# Fitting a minibinder to acylphosphatase

This site on a bacterial acylphosphatase poses a mixed chemical problem. It combines a glycine-rich loop, a helix bearing charged and polar side chains, and an exposed strand edge. A binder that displaces water from these groups has to offer them other hydrogen-bond partners.

Target sequence: MNSSEKTYIKKYLSHGRVQGVGYRQFVHSTARKLALCGTVRNLPTGTVETLAYGPQSALNELLQALKKGPPAAEVSTVTITSDKQTTEKNWNDFTILY

Starting binder, 68 residues: SREALLANQLDDFTYYLLYDRGVPVVDEAAAREVIEEFLRTSPPEEQVRVTAAEFERQAAAYRAKAGQ

Predicted starting complex, target first:
Amino acid sequence: MNSSEKTYIKKYLSHGRVQGVGYRQFVHSTARKLALCGTVRNLPTGTVETLAYGPQSALNELLQALKKGPPAAEVSTVTITSDKQTTEKNWNDFTILY
Amino acid sequence: SREALLANQLDDFTYYLLYDRGVPVVDEAAAREVIEEFLRTSPPEEQVRVTAAEFERQAAAYRAKAGQ
Repeated sequence: MNSSEKTYIKKYLSHGRVQGVGYRQFVHSTARKLALCGTVRNLPTGTVETLAYGPQSALNELLQALKKGPPAAEVSTVTITSDKQTTEKNWNDFTILY
Repeated sequence: SREALLANQLDDFTYYLLYDRGVPVVDEAAAREVIEEFLRTSPPEEQVRVTAAEFERQAAAYRAKAGQ
């Protein structure tokens, strides 16, 4: 890993038809492939929340994937509601929360 | 509720098997049994968070049960 690359924790909120369509598993699979840590969960508002830690390049790739979603999803927008530079790693893996 | 937790986890597990492993769930009872066992045997705090390692354990359990 390039030691000069900065790392961040970002919070994404996905809107649209994103629950009951395999979105959580899609996010989980994508984040693992990008070596990101964090969590994904459904919110009572009908949205999906993703928290992810890693380098900016991987987090940008995650954002693009979140906007696309799995085949059954119809993602209307993805917003970043928190974006913090940190070297503190709060997770060792990427998990789905229920 | 326990029913909601089971339904949500089974849904995610079914998508995991299909898309990550290329294994469609044809034995629905086996898949349900795998998730029920996880919920029955895991501490409450682990029941509400599912890791990649847990998905891998569940996939192996499904393969052992399916078609029996």

All structures and binding effects here are computed predictions, not measurements. Each mutant is made from the running best and compared with it, and its changes carry forward only where stated. Target residues are marked as such, and all others are the binder's.

## The target's terminal strand

Does R49L/V50L improve, impair, or maintain binding?

Prediction: It likely impairs binding. In the binder's loop, Leu50 keeps valine's backbone hydrogen bond to target Ile96 and its packing against target Tyr98. Leu49, like the arginine, only grazes the strand, while Tyr16 gains contact with target Gln25. These contacts do not explain the decline.

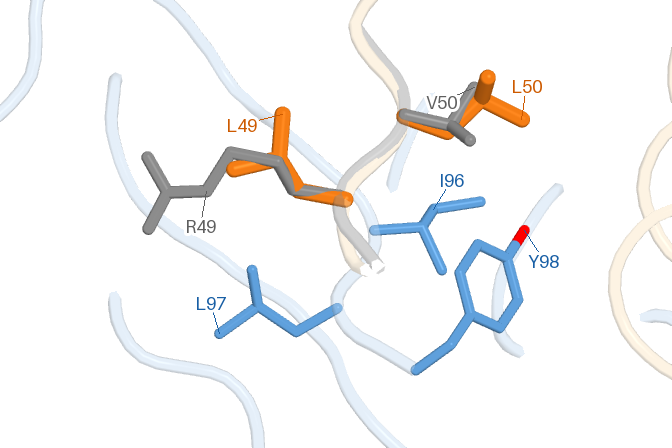
R49L/V50L beside target Ile96, Leu97 and Tyr98, with old side chains gray, new ones orange and target residues blue. Each close-up shows one of several predicted models, with close polar atoms joined by dashes; a bond that most other predictions lack is treated as absent in the text.

Does the Q9H/V48T mutant hold onto the target as well as before?

Prediction: Yes, and even better, so it becomes the running best. His9 in helix 1 rests against target Tyr98 as glutamine did, and Thr48 in helix 3 keeps the backbone hydrogen bond to that residue. Val50 adds packing against target Ile96. Histidine's ring may suit an aromatic neighbor, but neither change is tested alone.

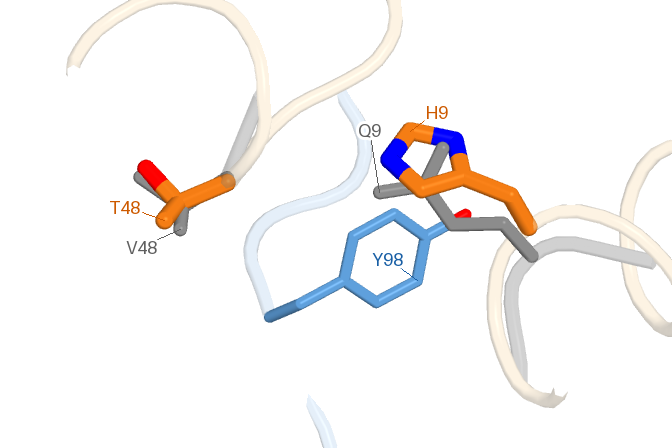
Q9H/V48T around target Tyr98.

Does Q47V strengthen binding to the target?

Prediction: Yes, it strengthens binding and is carried forward. Both side chains, in helix 3, only brush target Tyr98. Elsewhere, Asn8 gains hydrogen bonds to target Arg24 and Asn42, and Asp11 meets target Gly20, although Tyr15 and Val50 lose some packing. Any benefit therefore seems indirect.

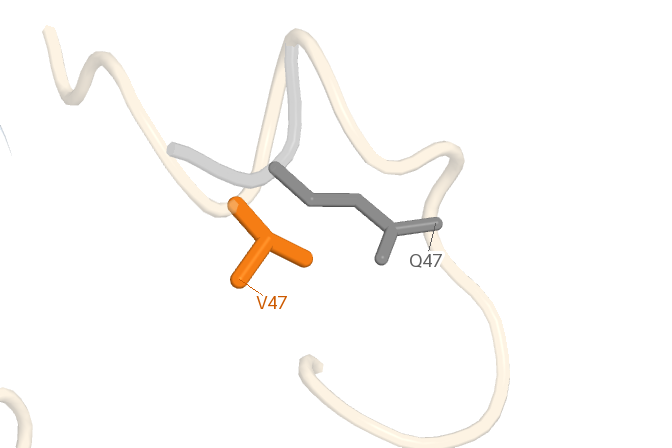
Q47V, with no target residue close enough to draw.

## Helix 1 and the surrounding helices

Is the N8Q mutant expected to bind more strongly?

Prediction: No, it appears to bind far more weakly. Asn8 hydrogen-bonds to target Arg24 and Asn42. Gln8 keeps a bond to the arginine, but loses its backbone bond and packing there, as well as the link to target Asn42. Asp11 also loses contacts with the target's glycine-rich loop. The amide is the same, so the extra methylene probably spoils the fit.

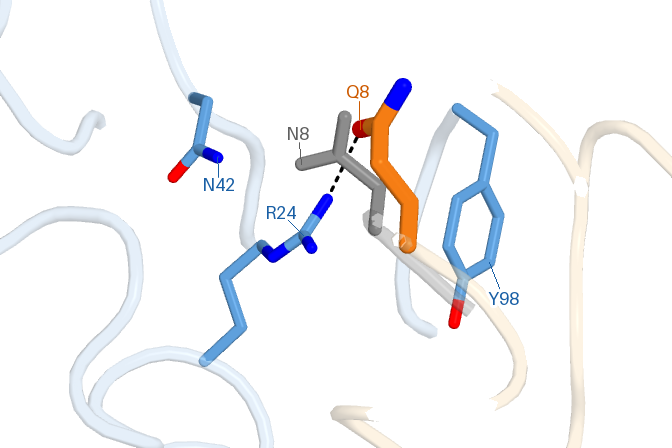
N8Q among target Arg24, Asn42 and Tyr98.

Does T51S/F55M retain, exceed, or fall short of the binding of the running best?

Prediction: It falls far short. Loop residue Thr51 leans on target Thr95, a contact that serine, one methyl smaller, does not sustain. In helix 4, Met55 keeps phenylalanine's contacts with target Gln25 and His28 but loses target Ile96. Either loss could contribute.

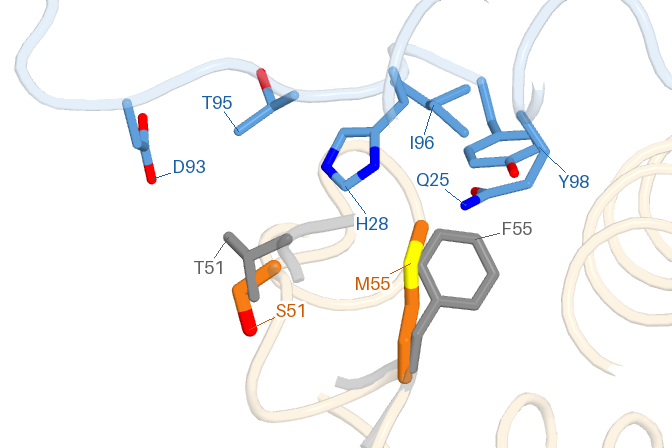
T51S/F55M near target Gln25, His28, Thr95 and Ile96.

Would T14K improve binding, impair it, or leave it unchanged?

Prediction: It likely impairs binding severely. Neither side chain at this helix 1 position makes lasting contact with the target. Tyr15 and Tyr19 gain packing, but Asn8 loses hydrogen bonds to target Arg24 and Asn42, and Asp11 leaves target Gly20. The long, positive lysine may shift how the helix sits.

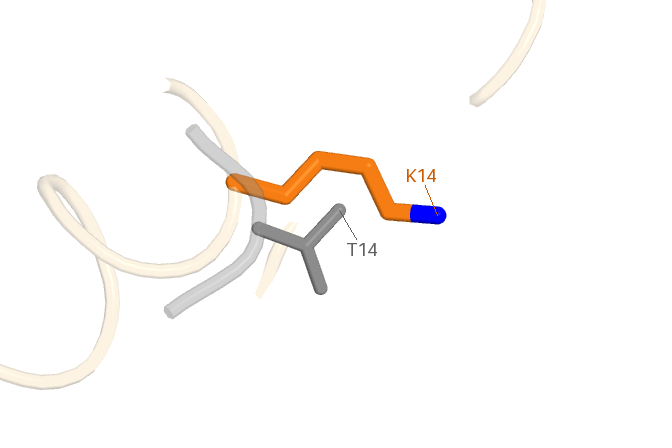
T14K, with no target residue near enough to show.

Does the D11Y mutant grip the target as well as before?

Prediction: No, it holds on much less well. Asp11 in helix 1 touches target Gly20 and hydrogen-bonds to the backbone of target Gly22. Tyrosine bonds instead to the backbone of target Gly20 and Val21, while Tyr15 loses target Phe26 and Pro70, and Asp20 its bond to target Gln25. A compact carboxylate plausibly suits this loop better than a bulky ring.

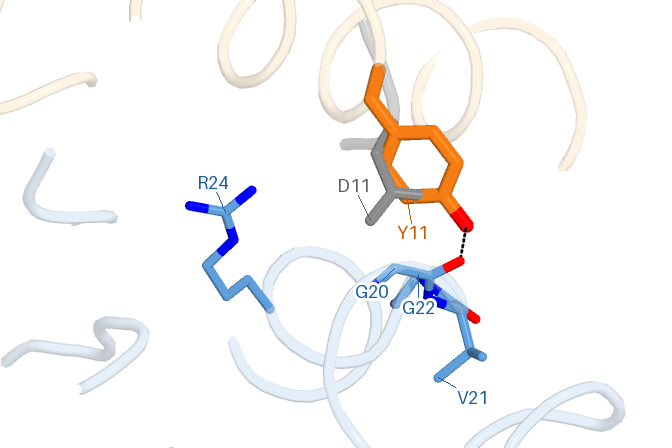
D11Y beside target Gly20, Val21, Gly22 and Arg24.

Does A29K/E45A make binding stronger?

Prediction: No, binding gets weaker. These positions, in helices 2 and 3, have no persistent target contact before or after. Asn8 nevertheless loses interactions with target Arg24 and Asn42. Both changes make the binder more positive, which might be unfavorable near the target's arginines, but the local contacts offer no explanation.

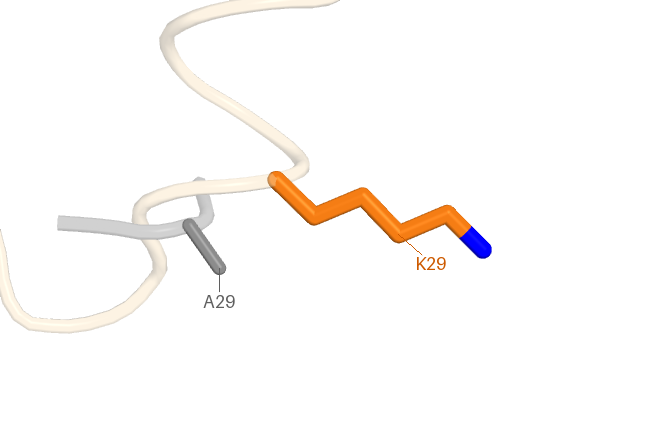
The A29K change, with no target residue within drawing range.

Is the A30L/F55M mutant predicted to bind more strongly?

Prediction: Yes, it appears to, and it becomes the running best. Position 30 in helix 2 stays off the interface, and Met55 only skims the target where phenylalanine packed against target Gln25, His28 and Ile96. Meanwhile, Asp11 and Asp12 gain hydrogen bonds to the backbone of target Val21 and Gln25, respectively.

Neither change can take sole credit. Methionine's acceptance here casts suspicion on T51S in the earlier pair, although Leu30 might instead be compensating for it.

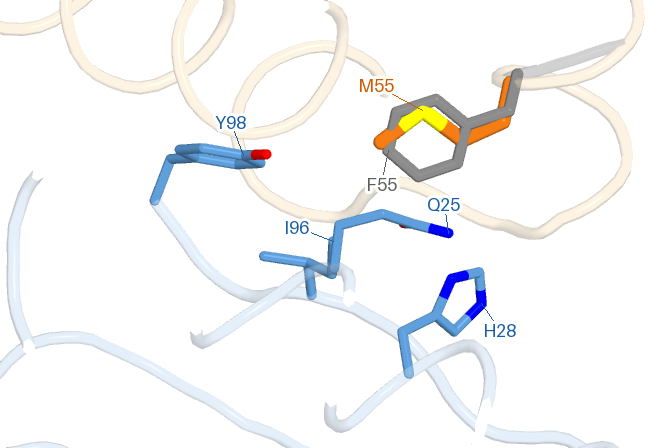
The F55M change near target Gln25, His28, Ile96 and Tyr98.

## The contact face of helix 1

Does Y16F match, surpass, or fall below the running best in binding?

Prediction: It falls below it. Both rings lie against target Gln25, so the contacts leave this unexplained. Only the hydroxyl is removed, which suggests that its polarity is useful here.

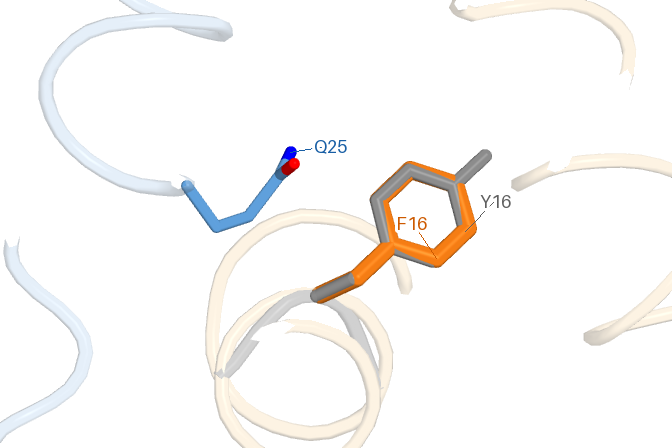
Y16F against target Gln25.

Is H9F likely to improve, impair, or maintain binding?

Prediction: It likely impairs binding greatly. His9 rests against target Tyr98, but the mutant cannot be placed reliably on the target, so its contacts are unknown. Since glutamine and histidine are both accommodated, this position may need a polar group more than a ring.

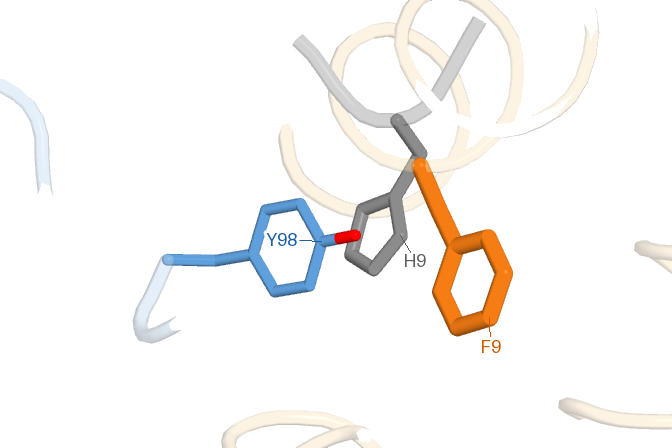
H9F near target Tyr98.

Does the D11R/T48V mutant still hold on as well?

Prediction: No, far less well. In the running best, Asp11 bonds to the backbone of target Val21 and Gly22 and forms a salt bridge with target Arg24, while Thr48 pairs its backbone with target Tyr98. The mutant yields no dependable bound structure. Valine served at position 48 in the starting design, so charge reversal at position 11 is the likelier cause.

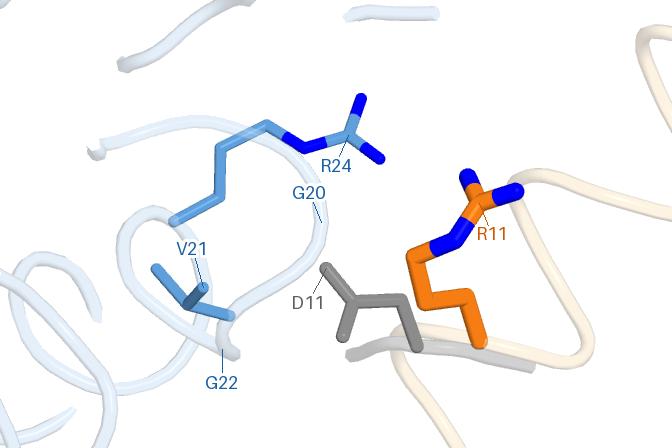
The D11R change beside target Gly20, Val21, Gly22 and Arg24.

Does L5M/D11A tighten binding?

Prediction: No, binding gets much weaker. Met5 in helix 1 settles against target Tyr98, which leucine hardly reached. Ala11, however, gives up aspartate's loop hydrogen bonds and salt bridge, and Asn8 and Asp12 lose hydrogen bonds too. Added nonpolar contact apparently cannot replace this polar network.

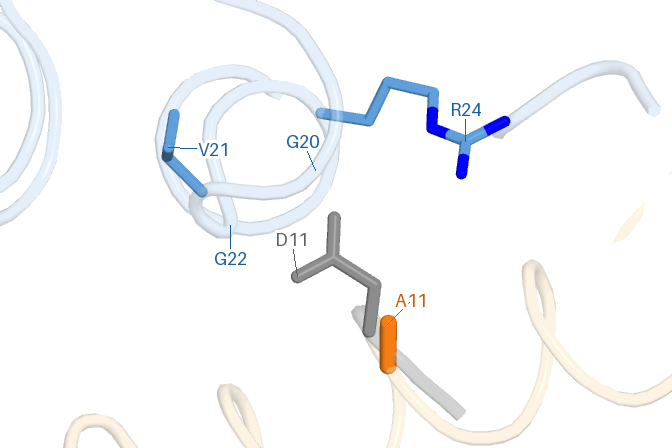
The D11A change facing target Gly20, Val21, Gly22 and Arg24.

## Across the strand edge and the glycine-rich loop

Is the Y16T/T48I mutant expected to bind more tightly?

Prediction: No, it appears to bind far more weakly. The changes remove the ring lying against target Gln25 and put a larger, nonpolar side chain where the binder's backbone pairs with target Tyr98. No trustworthy complex emerges, and the two effects cannot be separated.

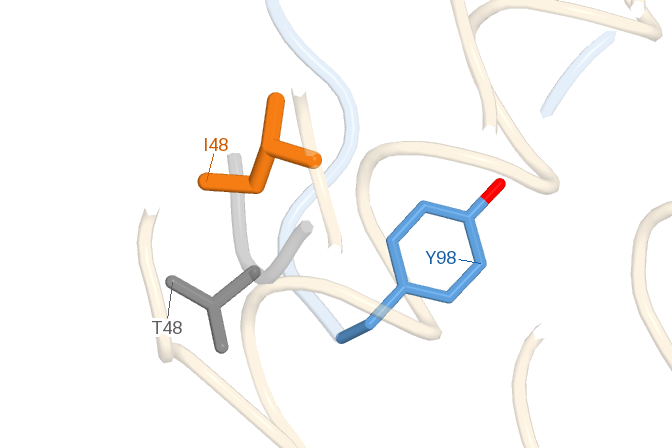
The T48I change near target Tyr98, with the mutant overlaid on the earlier design's pose.

Does V47A/R49I retain, exceed, or fall short of the running best's binding?

Prediction: It falls far short. Position 47 remains at the fringe of target Tyr98. Arg49 by now packs against target Thr95 and Leu97 and forms a salt bridge with target Asp93, and isoleucine preserves only the packing. Other strand contacts appear, but Asn8 and Asp11 lose hydrogen bonds to target Arg24, Asn42 and Val21. The lost charge may matter, though it is not isolated.

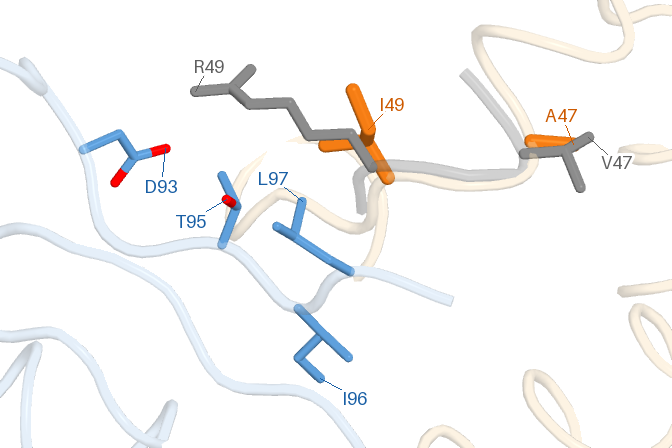
V47A/R49I with target Asp93, Thr95, Ile96 and Leu97.

Does D11H/Y15I help binding, harm it, or maintain it?

Prediction: It likely harms binding badly. His11 keeps the hydrogen bond to target Gly22 but loses the one to target Val21, along with the salt bridge. Tyr15 in helix 1 spreads across target Gly22, Gln25, Phe26 and Pro70, whereas isoleucine reaches only the glutamine. Both charge pairing and broad packing are reduced, and either may be responsible.

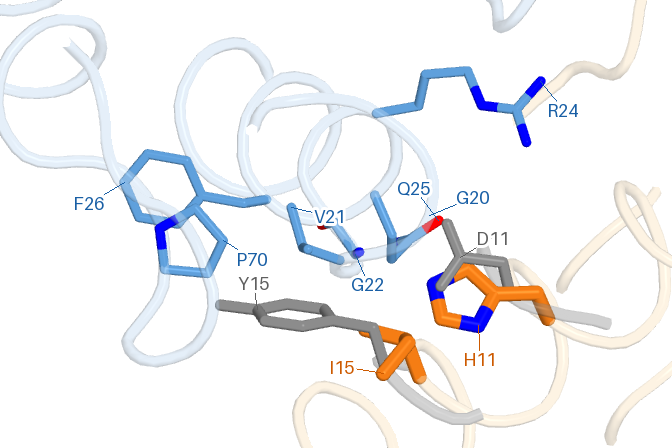
D11H/Y15I among target Val21, Gly22, Arg24, Gln25, Phe26 and Pro70.

Does the L5N/A52P mutant keep as good a hold on the target?

Prediction: No, its hold is much poorer. Leu5 lightly touches target Tyr98, and Ala52 in helix 4 sits against target Arg32. The mutant's placement is too uncertain to assign contacts. Proline restricts the backbone and removes its amide hydrogen, while asparagine favors helices less than leucine does, so either could disturb the binder's shape.

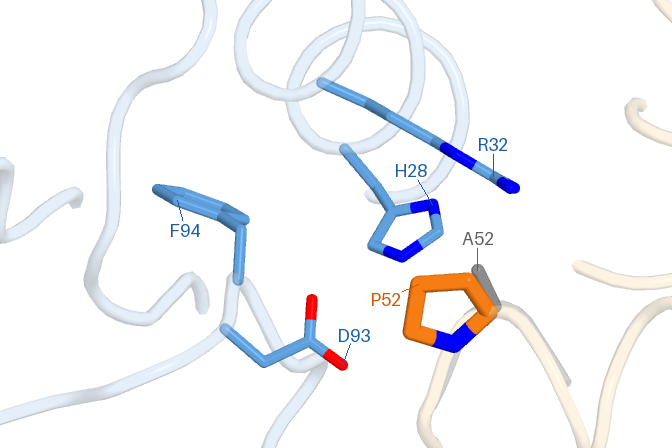
The A52P change near target His28, Arg32, Asp93 and Phe94.

Does Y15L/V47I strengthen the interaction?

Prediction: No, binding weakens sharply, and no convincing bound arrangement is found. Val47 scarcely meets target Tyr98, whereas Tyr15 covers a broad patch that includes target Phe26 and Pro70. Losing that ring is the more plausible cause, though the paired changes leave room for doubt.

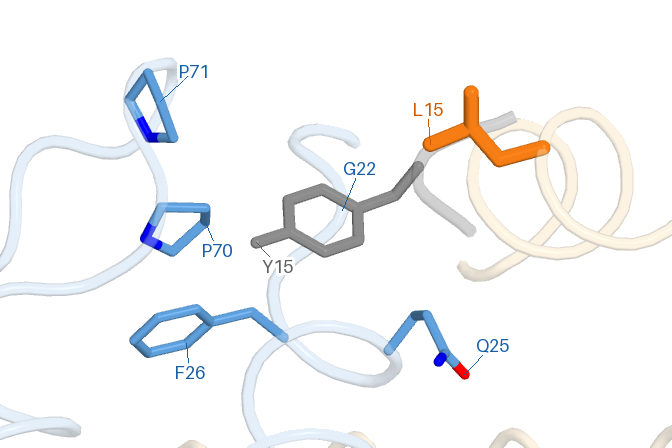
The Y15L change overlaid on the earlier design's pose, near target Gly22, Gln25, Phe26, Pro70 and Pro71.

Is the D11L mutant predicted to bind the target more strongly?

Prediction: No, it appears to bind far more weakly. Its position on the target cannot be modelled reliably. Leucine branches much as aspartate does, but its side chain can neither accept hydrogen bonds from target Val21 and Gly22 nor pair with target Arg24. Together with the other replacements here, this suggests that the carboxylate itself matters.

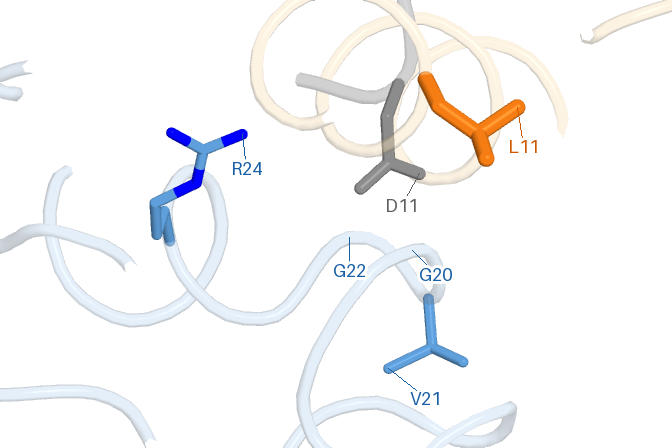
D11L beside target Gly20, Val21, Gly22 and Arg24.

## The whole interface

The overall best design carries Q9H/A30L/Q47V/V48T/F55M. It is predicted to bind far better than the starting design, and its interface is modelled with confidence.

Final sequence: SREALLANHLDDFTYYLLYDRGVPVVDEALAREVIEEFLRTSPPEEVTRVTAAEMERQAAAYRAKAGQ

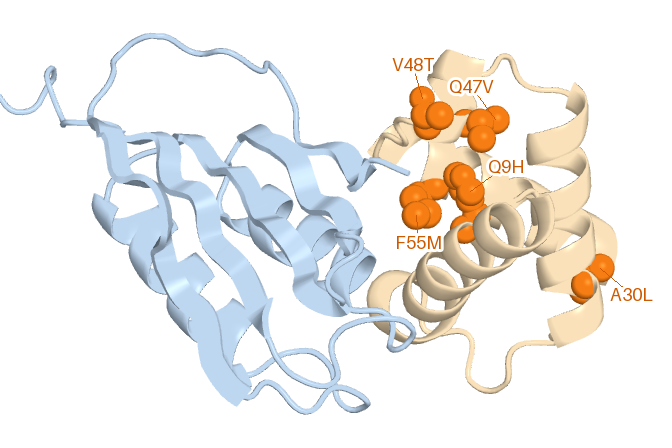
The final complex, with the target pale blue, the binder pale orange and side chains that differ from the start as orange spheres.

The predictions favor a binder whose first helix presents short polar side chains: Asn8 toward target Arg24 and Asn42, and Asp11 toward the glycine-rich loop and that same arginine. Around them, they favor a polar residue such as histidine at position 9 and tyrosines at 15 and 16. Asp12 and Asp20 add polar contacts, although neither is varied.

Along the strand edge, the favored design pairs the backbones of Thr48 and Val50 with target Tyr98 and Ile96, while Arg49 reaches target Asp93 and Thr51 meets target Thr95. Valine at position 47 seems to help indirectly. The predictions argue against lengthening Asn8, replacing the carboxylate of Asp11, placing phenylalanine at 9 or 16 or lysine at 14, and, less certainly, trading the ring of Tyr15 for an aliphatic side chain.